Researcher: Which surface of the target does the binder cover?

Modeller: It covers one helix, the end of another and the nearby loops of a heavy-metal-associated domain-containing protein from Actinomycetes. Nothing here is measured: both structures and outcomes are computer predictions.

Researcher: The target sequence is: MSSATYTVSGMTCGHCVGSVKSEVGKIAGVTGVDVDLATDKVTVTANESVEEARVRDAVEEAGYELVSA

The starting antibody Fv is: VH: QVQLQQSGAELMKPGASVKISCKATGYTFTEDFMEWVKQRPGHGLEWIGEIDPDTGFTNYNEKFKGKATFTADTSSNTAYMQLSSLTSEDSAVYYCARLNLTEGYGIDYWGQGTSVTVSS VL: DIKMTQSPSSMYASLGERVTITCKASQDIRDRLSWFQQKPGKSPKTLIYRASNLEDGVPSRFSGSGSGQDYSLTISSLEYEDMGIYYCLQDFKSPVTFGSGTKLEIK

In silico complex, binder last:
Amino acid sequence: MSSATYTVSGMTCGHCVGSVKSEVGKIAGVTGVDVDLATDKVTVTANESVEEARVRDAVEEAGYELVSA
Amino acid sequence: QVQLQQSGAELMKPGASVKISCKATGYTFTEDFMEWVKQRPGHGLEWIGEIDPDTGFTNYNEKFKGKATFTADTSSNTAYMQLSSLTSEDSAVYYCARLNLTEGYGIDYWGQGTSVTVSS
Amino acid sequence: DIKMTQSPSSMYASLGERVTITCKASQDIRDRLSWFQQKPGKSPKTLIYRASNLEDGVPSRFSGSGSGQDYSLTISSLEYEDMGIYYCLQDFKSPVTFGSGTKLEIK
């Protein structure tokens, strides 16, 4: 079980949260996605380590941007 | 069980304002956004916008900016939509609906609708 | 805005018939599509969420399918209580947009 937290810019709406959760949740091994609009943080929980590049691709498919820590 | 109970029908004069309520029961009001939708006969459905009851954040469809204003009262689990400067184009049935963010199900439960009629 | 093209606009079907209603989005909506039913005097009722998932309490004769831009709602065996107007909606991006509706009547 792994957990990683990312900063995602551009999420300013309820449907934004839904889209990010949906796209990131499609990544193999992901078991949970938590989005905190107040802090722009997305926390990904998975059965195994998930590559940042896959998270970045999913966030970009939802229409938003993964920001470097 | 989730229920969204809306206020009753309104007969209004042009230029007035109206406030529609949507009382939520059966879930934690602050965990999900509330959506507002307009339905006119022959014109289909239009999304007006949404409010996060937890923070008061609102997101409006550009077509309704200046027309609709959302508020929420977490002590009574009630969301509100005010429509200002009413014209005959505002005569419609208005729905509230829950955006389920916890499960990611999207819009899953709807209120019964509130009819607003603006007389000429 | 994402356009939702729903067809047919109306249809007549017989009891027990298989009925299919389609929605096409103007872009990929990543399965963020819902179907709902509206009957006169009743609250709208969501039937399907995320393209293919059946909402609790919805009869199993209803199913959703599709991906990308093309989605379908199917009623495997039409029942009298299924008369009404069916709509799709997408909630992938703001603003939420709706299909124009399909009025289903039993002949």
């Amino acid at each position: 079980m792994s957990s990683a937290t990312y900063t995602v810019s551009g999420m300013t709406c309820g449907h934004c949260v839904g889209s990010v959760k949906s796209e990131v949740g499609k990544i193999a091994g992901v078991t949970g996605v938590d989005v905190d609009l107040a802090t722009d943080k997305v926390t990904v929980t998975a059965n195994e380590s998930v590559e940042e590049a896959r998270v970045r691709d999913a966030v970009e498919e939802a229409g938003y941007e993964l920001v470097s820590a | 069980q989730v229920q969204l109970q809306q206020s009753g029908a309104e007969l209004m004069k042009p230029g007035a304002s109206v406030k529609i309520s949507c009382k939520a029961t059966g879930y934690t009001f602050t965990e999900d956004f509330m959506e507002w939708v307009k339905q006119r006969p022959g014109h289909g459905l239009e999304w007006i916008g949404e409010i996060d009851p937890d923070t008061g954040f609102t997101n409006y469809n550009e077509k309704f900016k200046g027309k609709a204003t959302f508020t929420a009262d977490t002590s009574s689990n009630t969301a509100y939509m005010q429509l200002s400067s009413l014209t005959s184009e505002d005569s419609a049935v208005y729905y509230c609906a829950r955006l389920n963010l916890t499960e990611g199900y999207g819009i899953d439960y709807w209120g019964q609708g509130t009819s607003v009629t603006v007389s000429s | 805005d994402i356009k939702m093209t729903q067809s047919p606009s109306s249809m007549y079907a017989s009891l027990g018939e298989r009925v299919t209603i389609t929605c096409k989005a103007s872009q990929d909506i990543r399965d963020r599509l819902s179907w709902f039913q509206q009957k006169p005097g009743k609250s709208p009722k969501t039937l399907i969420y995320r393209a293919s998932n059946l909402e609790d309490g919805v009869p199993s004769r209803f199913s959703g399918s599709g991906s990308g831009q093309d989605y379908s709602l199917t009623i495997s065996s039409l029942e009298y209580e299924d008369m009404g107007i069916y709509y799709c909606l997408q909630d992938f991006k703001s603003p939420v947009t709706f299909g124009s509706g399909t009025k289903l009547e039993i002949k």

HC and LC mark the binder's heavy and light chains, each numbered sequentially, and residues without a chain label are the target's. What does HC F33Y do?

Modeller: HC Phe33, in CDR-H1, rests on Gly14 and Leu37. The mutant ranks about level with the starting design, which remains the parent. Tyrosine keeps only the Gly14 contact, and its hydroxyl brings no apparent benefit.

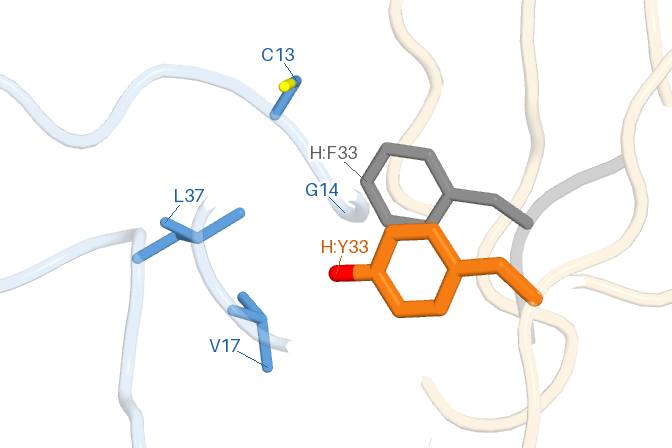
HC F33Y beside Cys13, Gly14, Val17 and Leu37, with the old side chain gray, the new one orange and target residues blue. Only one of the repeated predictions is pictured each time, with dashes for its possible hydrogen bonds; the discussion ignores those that don't recur across predictions.

Researcher: And HC T102Y + LC R30N + LC F92W?

Modeller: HC Thr102 grazes Lys21. LC Arg30 forms salt bridges with Glu23 and Glu61, while LC Phe92 lies against Ser19 and Ala62. The rank hardly moves, so the parent stays. Tyrosine finds no lasting partner, asparagine hydrogen-bonds to Glu61, and tryptophan extends over both glutamates, perhaps offsetting the lost salt bridges.

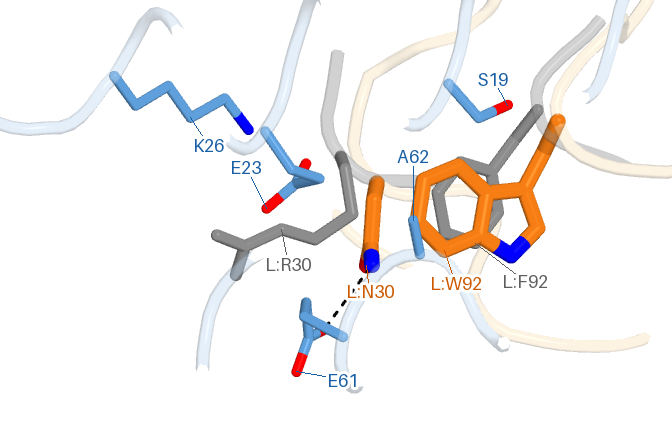
LC F92W and LC R30N with Ser19, Glu23, Lys26, Glu61 and Ala62.

Researcher: What about HC D32H?

Modeller: HC Asp32, in CDR-H1, has no stable contact with the target. This mutant ranks far higher and becomes the parent. Histidine makes no stable contact either, but HC Tyr105 now lies along Gly18, Lys21 and Ser22, while a few CDR-H2 and framework contacts disappear. The effect seems indirect, possibly a repositioning of CDR-H3.

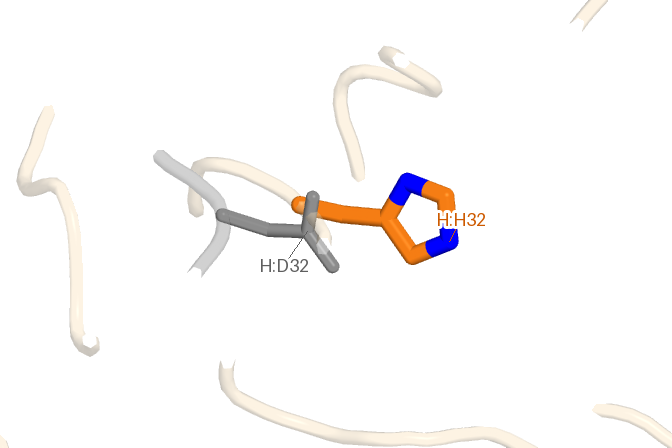
HC D32H, with no target residue near enough to be drawn.

Researcher: How does HC G104T + LC V96P fare?

Modeller: HC Gly104, in CDR-H3, stays clear of the target, and LC Val96, in CDR-L3, touches His15. The pair is predicted to strengthen binding and is carried forward. Threonine also stays clear and proline still touches His15, so contacts do not explain the gain. Either change might stiffen its loop.

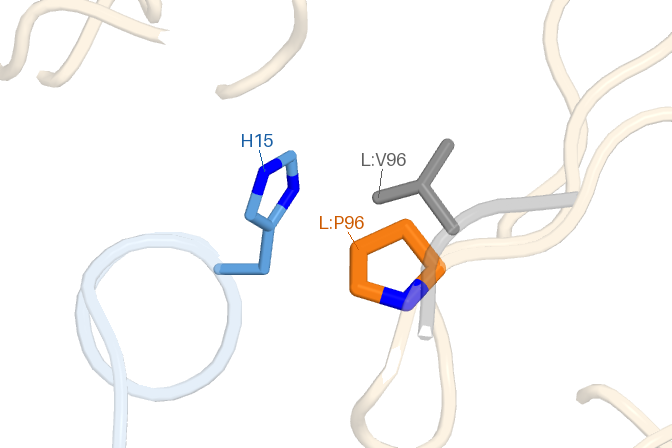
LC V96P next to His15.

Researcher: What happens with HC E50L + LC K93S?

Modeller: HC Glu50 hydrogen-bonds to the backbone of Gly14, and LC Lys93 to that of Gly63. The mutant ranks much lower and is set aside. Leucine merely leans on Gly14, and serine loses touch with the target. Exposed backbone probably needs polar partners here, though either loss could be responsible.

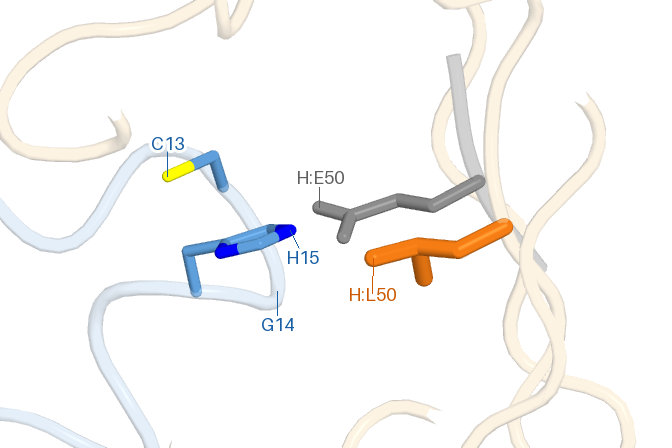
HC E50L near Cys13, Gly14 and His15.

Researcher: And HC I107T + LC R50P?

Modeller: HC Ile107, in CDR-H3, sits against His15, while LC Arg50, in CDR-L2, just brushes Ser22. Together the changes are predicted to weaken binding sharply, so neither is kept. Threonine scarcely reaches His15, and proline has no lasting contact. Poorer cover for the histidine ring or a distorted CDR-L2 could explain it.

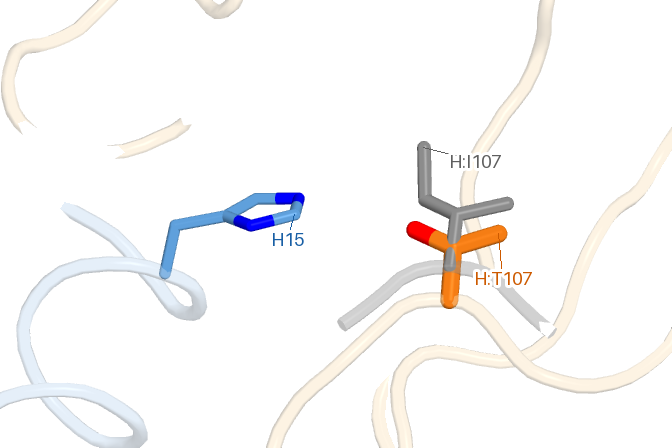
HC I107T beside His15.

Researcher: What about HC L99H + HC Y105N + LC R30N?

Modeller: HC Leu99 covers Gly14 and His15, HC Tyr105 covers Gly18, Lys21 and Ser22, and LC Arg30 bonds to the backbone of Glu60 and Glu61. This combination ranks far below the parent and is dropped. Its placement is too uncertain to read contacts from. Making two helix-facing residues more polar may be costly, but no change is isolated.

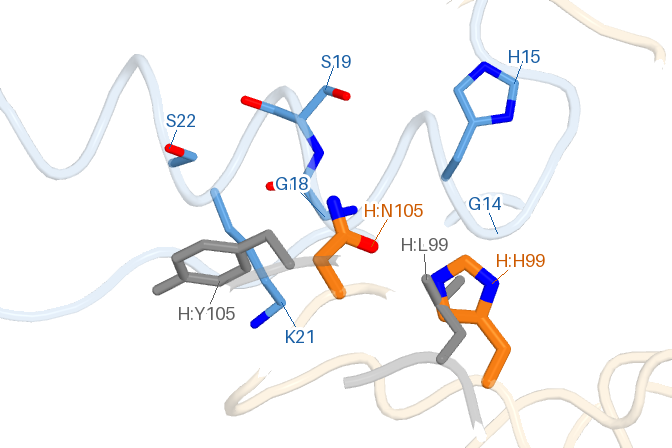
HC Y105N and HC L99H with Gly14, His15, Gly18, Ser19, Lys21 and Ser22.

Researcher: How about HC E35N + HC L99Y?

Modeller: HC Glu35 both touches and hydrogen-bonds to His15, and HC Leu99 lies on Gly14 and His15. Predicted binding weakens greatly, and the parent stands. Asparagine loses hold of His15, while tyrosine shifts to His15 and Gly18. The shorter polar group and the bulkier ring could each upset the fit around the histidine.

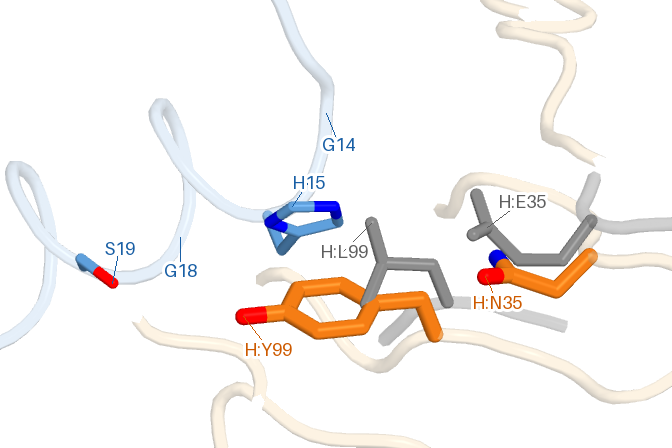
HC L99Y and HC E35N with Gly14, His15, Gly18 and Ser19.

Researcher: What does HC Y105F + LC K93R + LC S94D do?

Modeller: HC Tyr105 lies along the helix at Gly18, Lys21 and Ser22. In CDR-L3, LC Lys93 bonds to the Gly63 backbone and LC Ser94 skims Cys13. The mutant ranks higher and takes over as parent. Phenylalanine keeps the same contacts, arginine adds packing against Gly63, and aspartate hydrogen-bonds to Thr12 and settles against Cys13. A closer grip on both target loops is plausible, although the three share the credit.

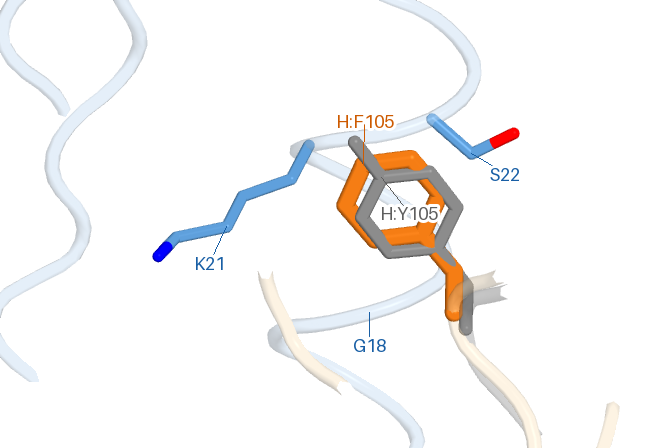
HC Y105F against Gly18, Lys21 and Ser22.

Researcher: And LC R30N + LC R32T + LC F92H?

Modeller: LC Arg30 bonds to the Glu60 and Glu61 backbone and pairs with Glu61's charge. LC Arg32 hydrogen-bonds to Ser19, and LC Phe92 covers Ala62 and Gly63. The mutant ranks much lower and is discarded. Asparagine still meets Glu61 but cannot form a salt bridge, and threonine and histidine make only glancing contacts. The light chain's hold probably loosens at several points.

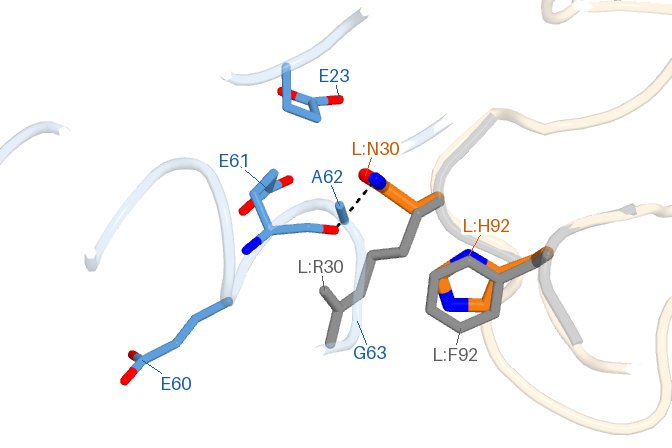
LC R30N and LC F92H with Glu23, Glu60, Glu61, Ala62 and Gly63.

Researcher: What of LC R30N + LC R32I?

Modeller: These CDR-L1 arginines hold Glu60, Glu61 and Ser19, as before. Replacing both is predicted to weaken binding greatly, so they stay. No reliable binding arrangement emerges. LC R30N was tolerated alongside other changes in an earlier parent, which casts suspicion on losing LC Arg32, or on losing both positive charges near an acidic patch.

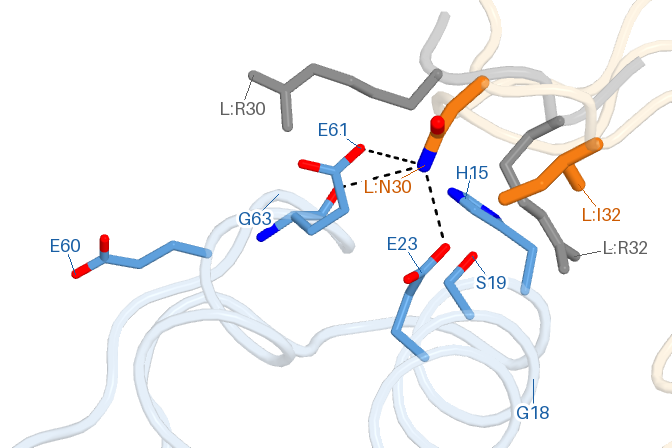
LC R30N and LC R32I with His15, Gly18, Ser19, Glu23, Glu60, Glu61 and Gly63.

Researcher: How does HC F33W + HC F105Y compare?

Modeller: HC Phe33 now touches only Gly14, and HC Phe105 spans Gly18, Lys21 and Ser22. The rank is essentially unchanged, and so is the parent. Tryptophan also reaches Cys13 and Leu37, and tyrosine matches phenylalanine's contacts, while LC Asp94 loses its bond to Thr12. Both sites seem to accept more than one aromatic ring.

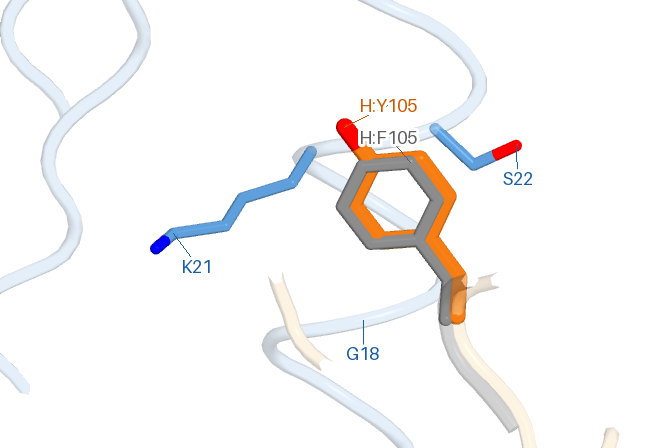
HC F105Y alongside Gly18, Lys21 and Ser22.

Researcher: And HC F33V + HC E50K?

Modeller: HC Phe33 rests on Gly14, while HC Glu50 touches Cys13 and bonds to the Gly14 backbone. This pair ranks far lower and is not retained. The complex is too uncertain to assign contacts. A helix's first turn generally favors a nearby negative charge, so lysine may be a poor match, but losing the ring could matter too.

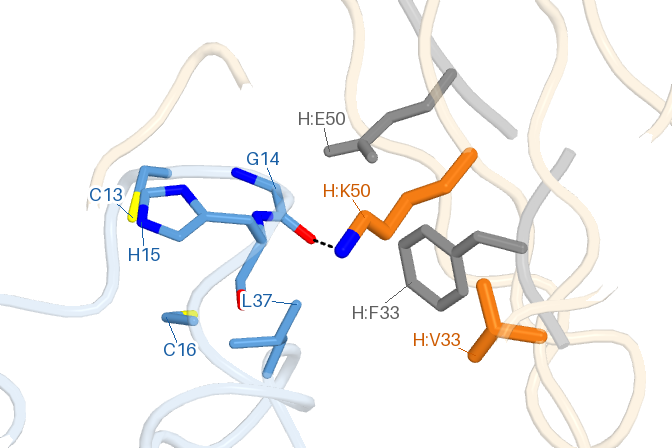
HC E50K and HC F33V with Cys13, Gly14, His15, Cys16 and Leu37.

Researcher: What does HC L101F do?

Modeller: HC Leu101, in CDR-H3, nestles against Val17, and its backbone hydrogen-bonds to Lys21. The change is predicted to weaken binding substantially and is left out. Phenylalanine keeps both interactions and adds Gly14, so the contacts alone do not account for the drop. Leucine's shape may simply fit better.

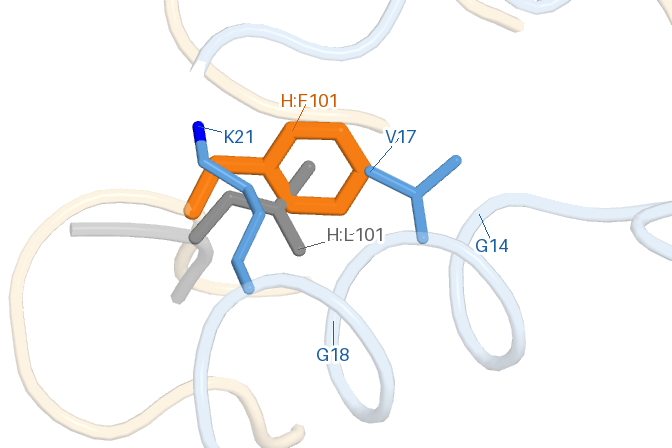
HC L101F among Gly14, Val17, Gly18 and Lys21.

Researcher: And HC N59V + HC L101I?

Modeller: HC Asn59, in CDR-H2, touches Cys13, and HC Leu101 meets Val17 and Lys21. The mutant falls far down the ranking, leaving the parent in place. Both new residues keep the old contacts, so the cause is unclear. Isoleucine's different branching would fit a strict shape requirement, but valine may contribute.

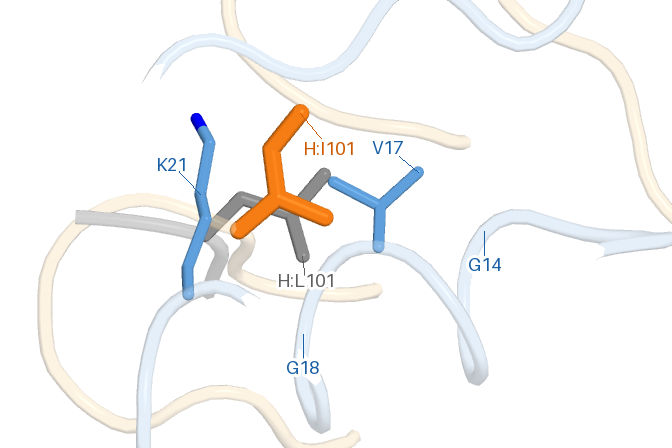
HC L101I among Gly14, Val17, Gly18 and Lys21.

Researcher: What about HC E35N by itself?

Modeller: HC Glu35 presses against His15 and hydrogen-bonds to it. The mutant ranks much lower and is not adopted. Asparagine keeps a hydrogen bond but loses the packing, and the LC Arg30 salt bridge and LC Asp94 bond to Thr12 also go. Glutamate's length or charge probably matters, and this change could suffice to explain the drop seen alongside HC L99Y.

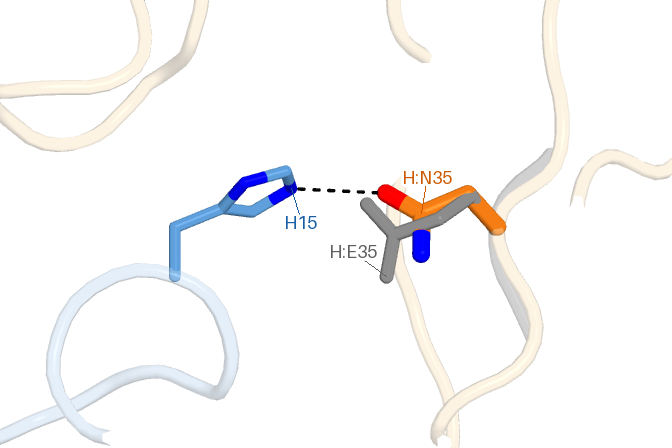
HC E35N next to His15.

Researcher: Which design comes out best overall?

Modeller: The one carrying HC D32H + HC G104T + HC Y105F + LC K93R + LC S94D + LC V96P. It ranks far above the start, with a confidently predicted interface.

Its sequence is: VH: QVQLQQSGAELMKPGASVKISCKATGYTFTEHFMEWVKQRPGHGLEWIGEIDPDTGFTNYNEKFKGKATFTADTSSNTAYMQLSSLTSEDSAVYYCARLNLTETFGIDYWGQGTSVTVSS VL: DIKMTQSPSSMYASLGERVTITCKASQDIRDRLSWFQQKPGKSPKTLIYRASNLEDGVPSRFSGSGSGQDYSLTISSLEYEDMGIYYCLQDFRDPPTFGSGTKLEIK

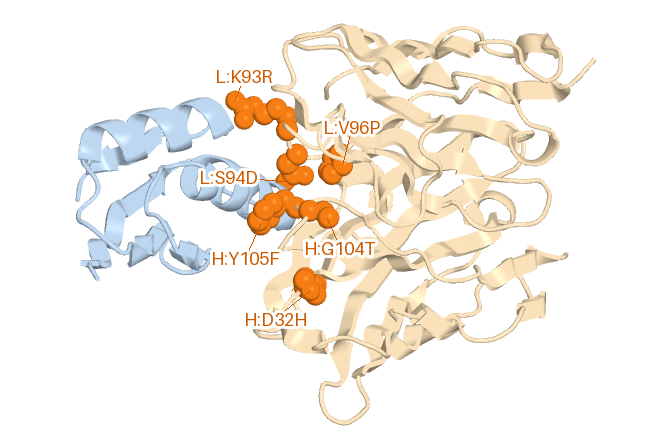
The whole final complex, with the target pale blue, the binder pale orange and side chains that differ from the start as orange spheres.

Researcher: So what does this target want from a binder?

Modeller: The predictions favor enclosing His15 with acidic partners, HC Glu35 and LC Asp91, and nonpolar ones, HC Leu99, HC Ile107 and LC Pro96. Along that helix they favor leucine at HC 101 against Val17, and aromatic rings at HC 33 and HC 105 over the glycines. Polar groups hold the edges: HC Glu50 at the Gly14 backbone, LC Asp94 at Thr12, and LC arginines 30, 32 and 93 at Glu61, Ser19 and Gly63. Histidine at HC 32 is favored without touching the target.

The clearest changes to avoid are HC E35N and HC L101F, each costly alone. Evidence from combined changes also argues against replacing HC Glu50 or HC Leu99, or removing both CDR-L1 arginines. Extra contacts alone do not ensure a higher rank.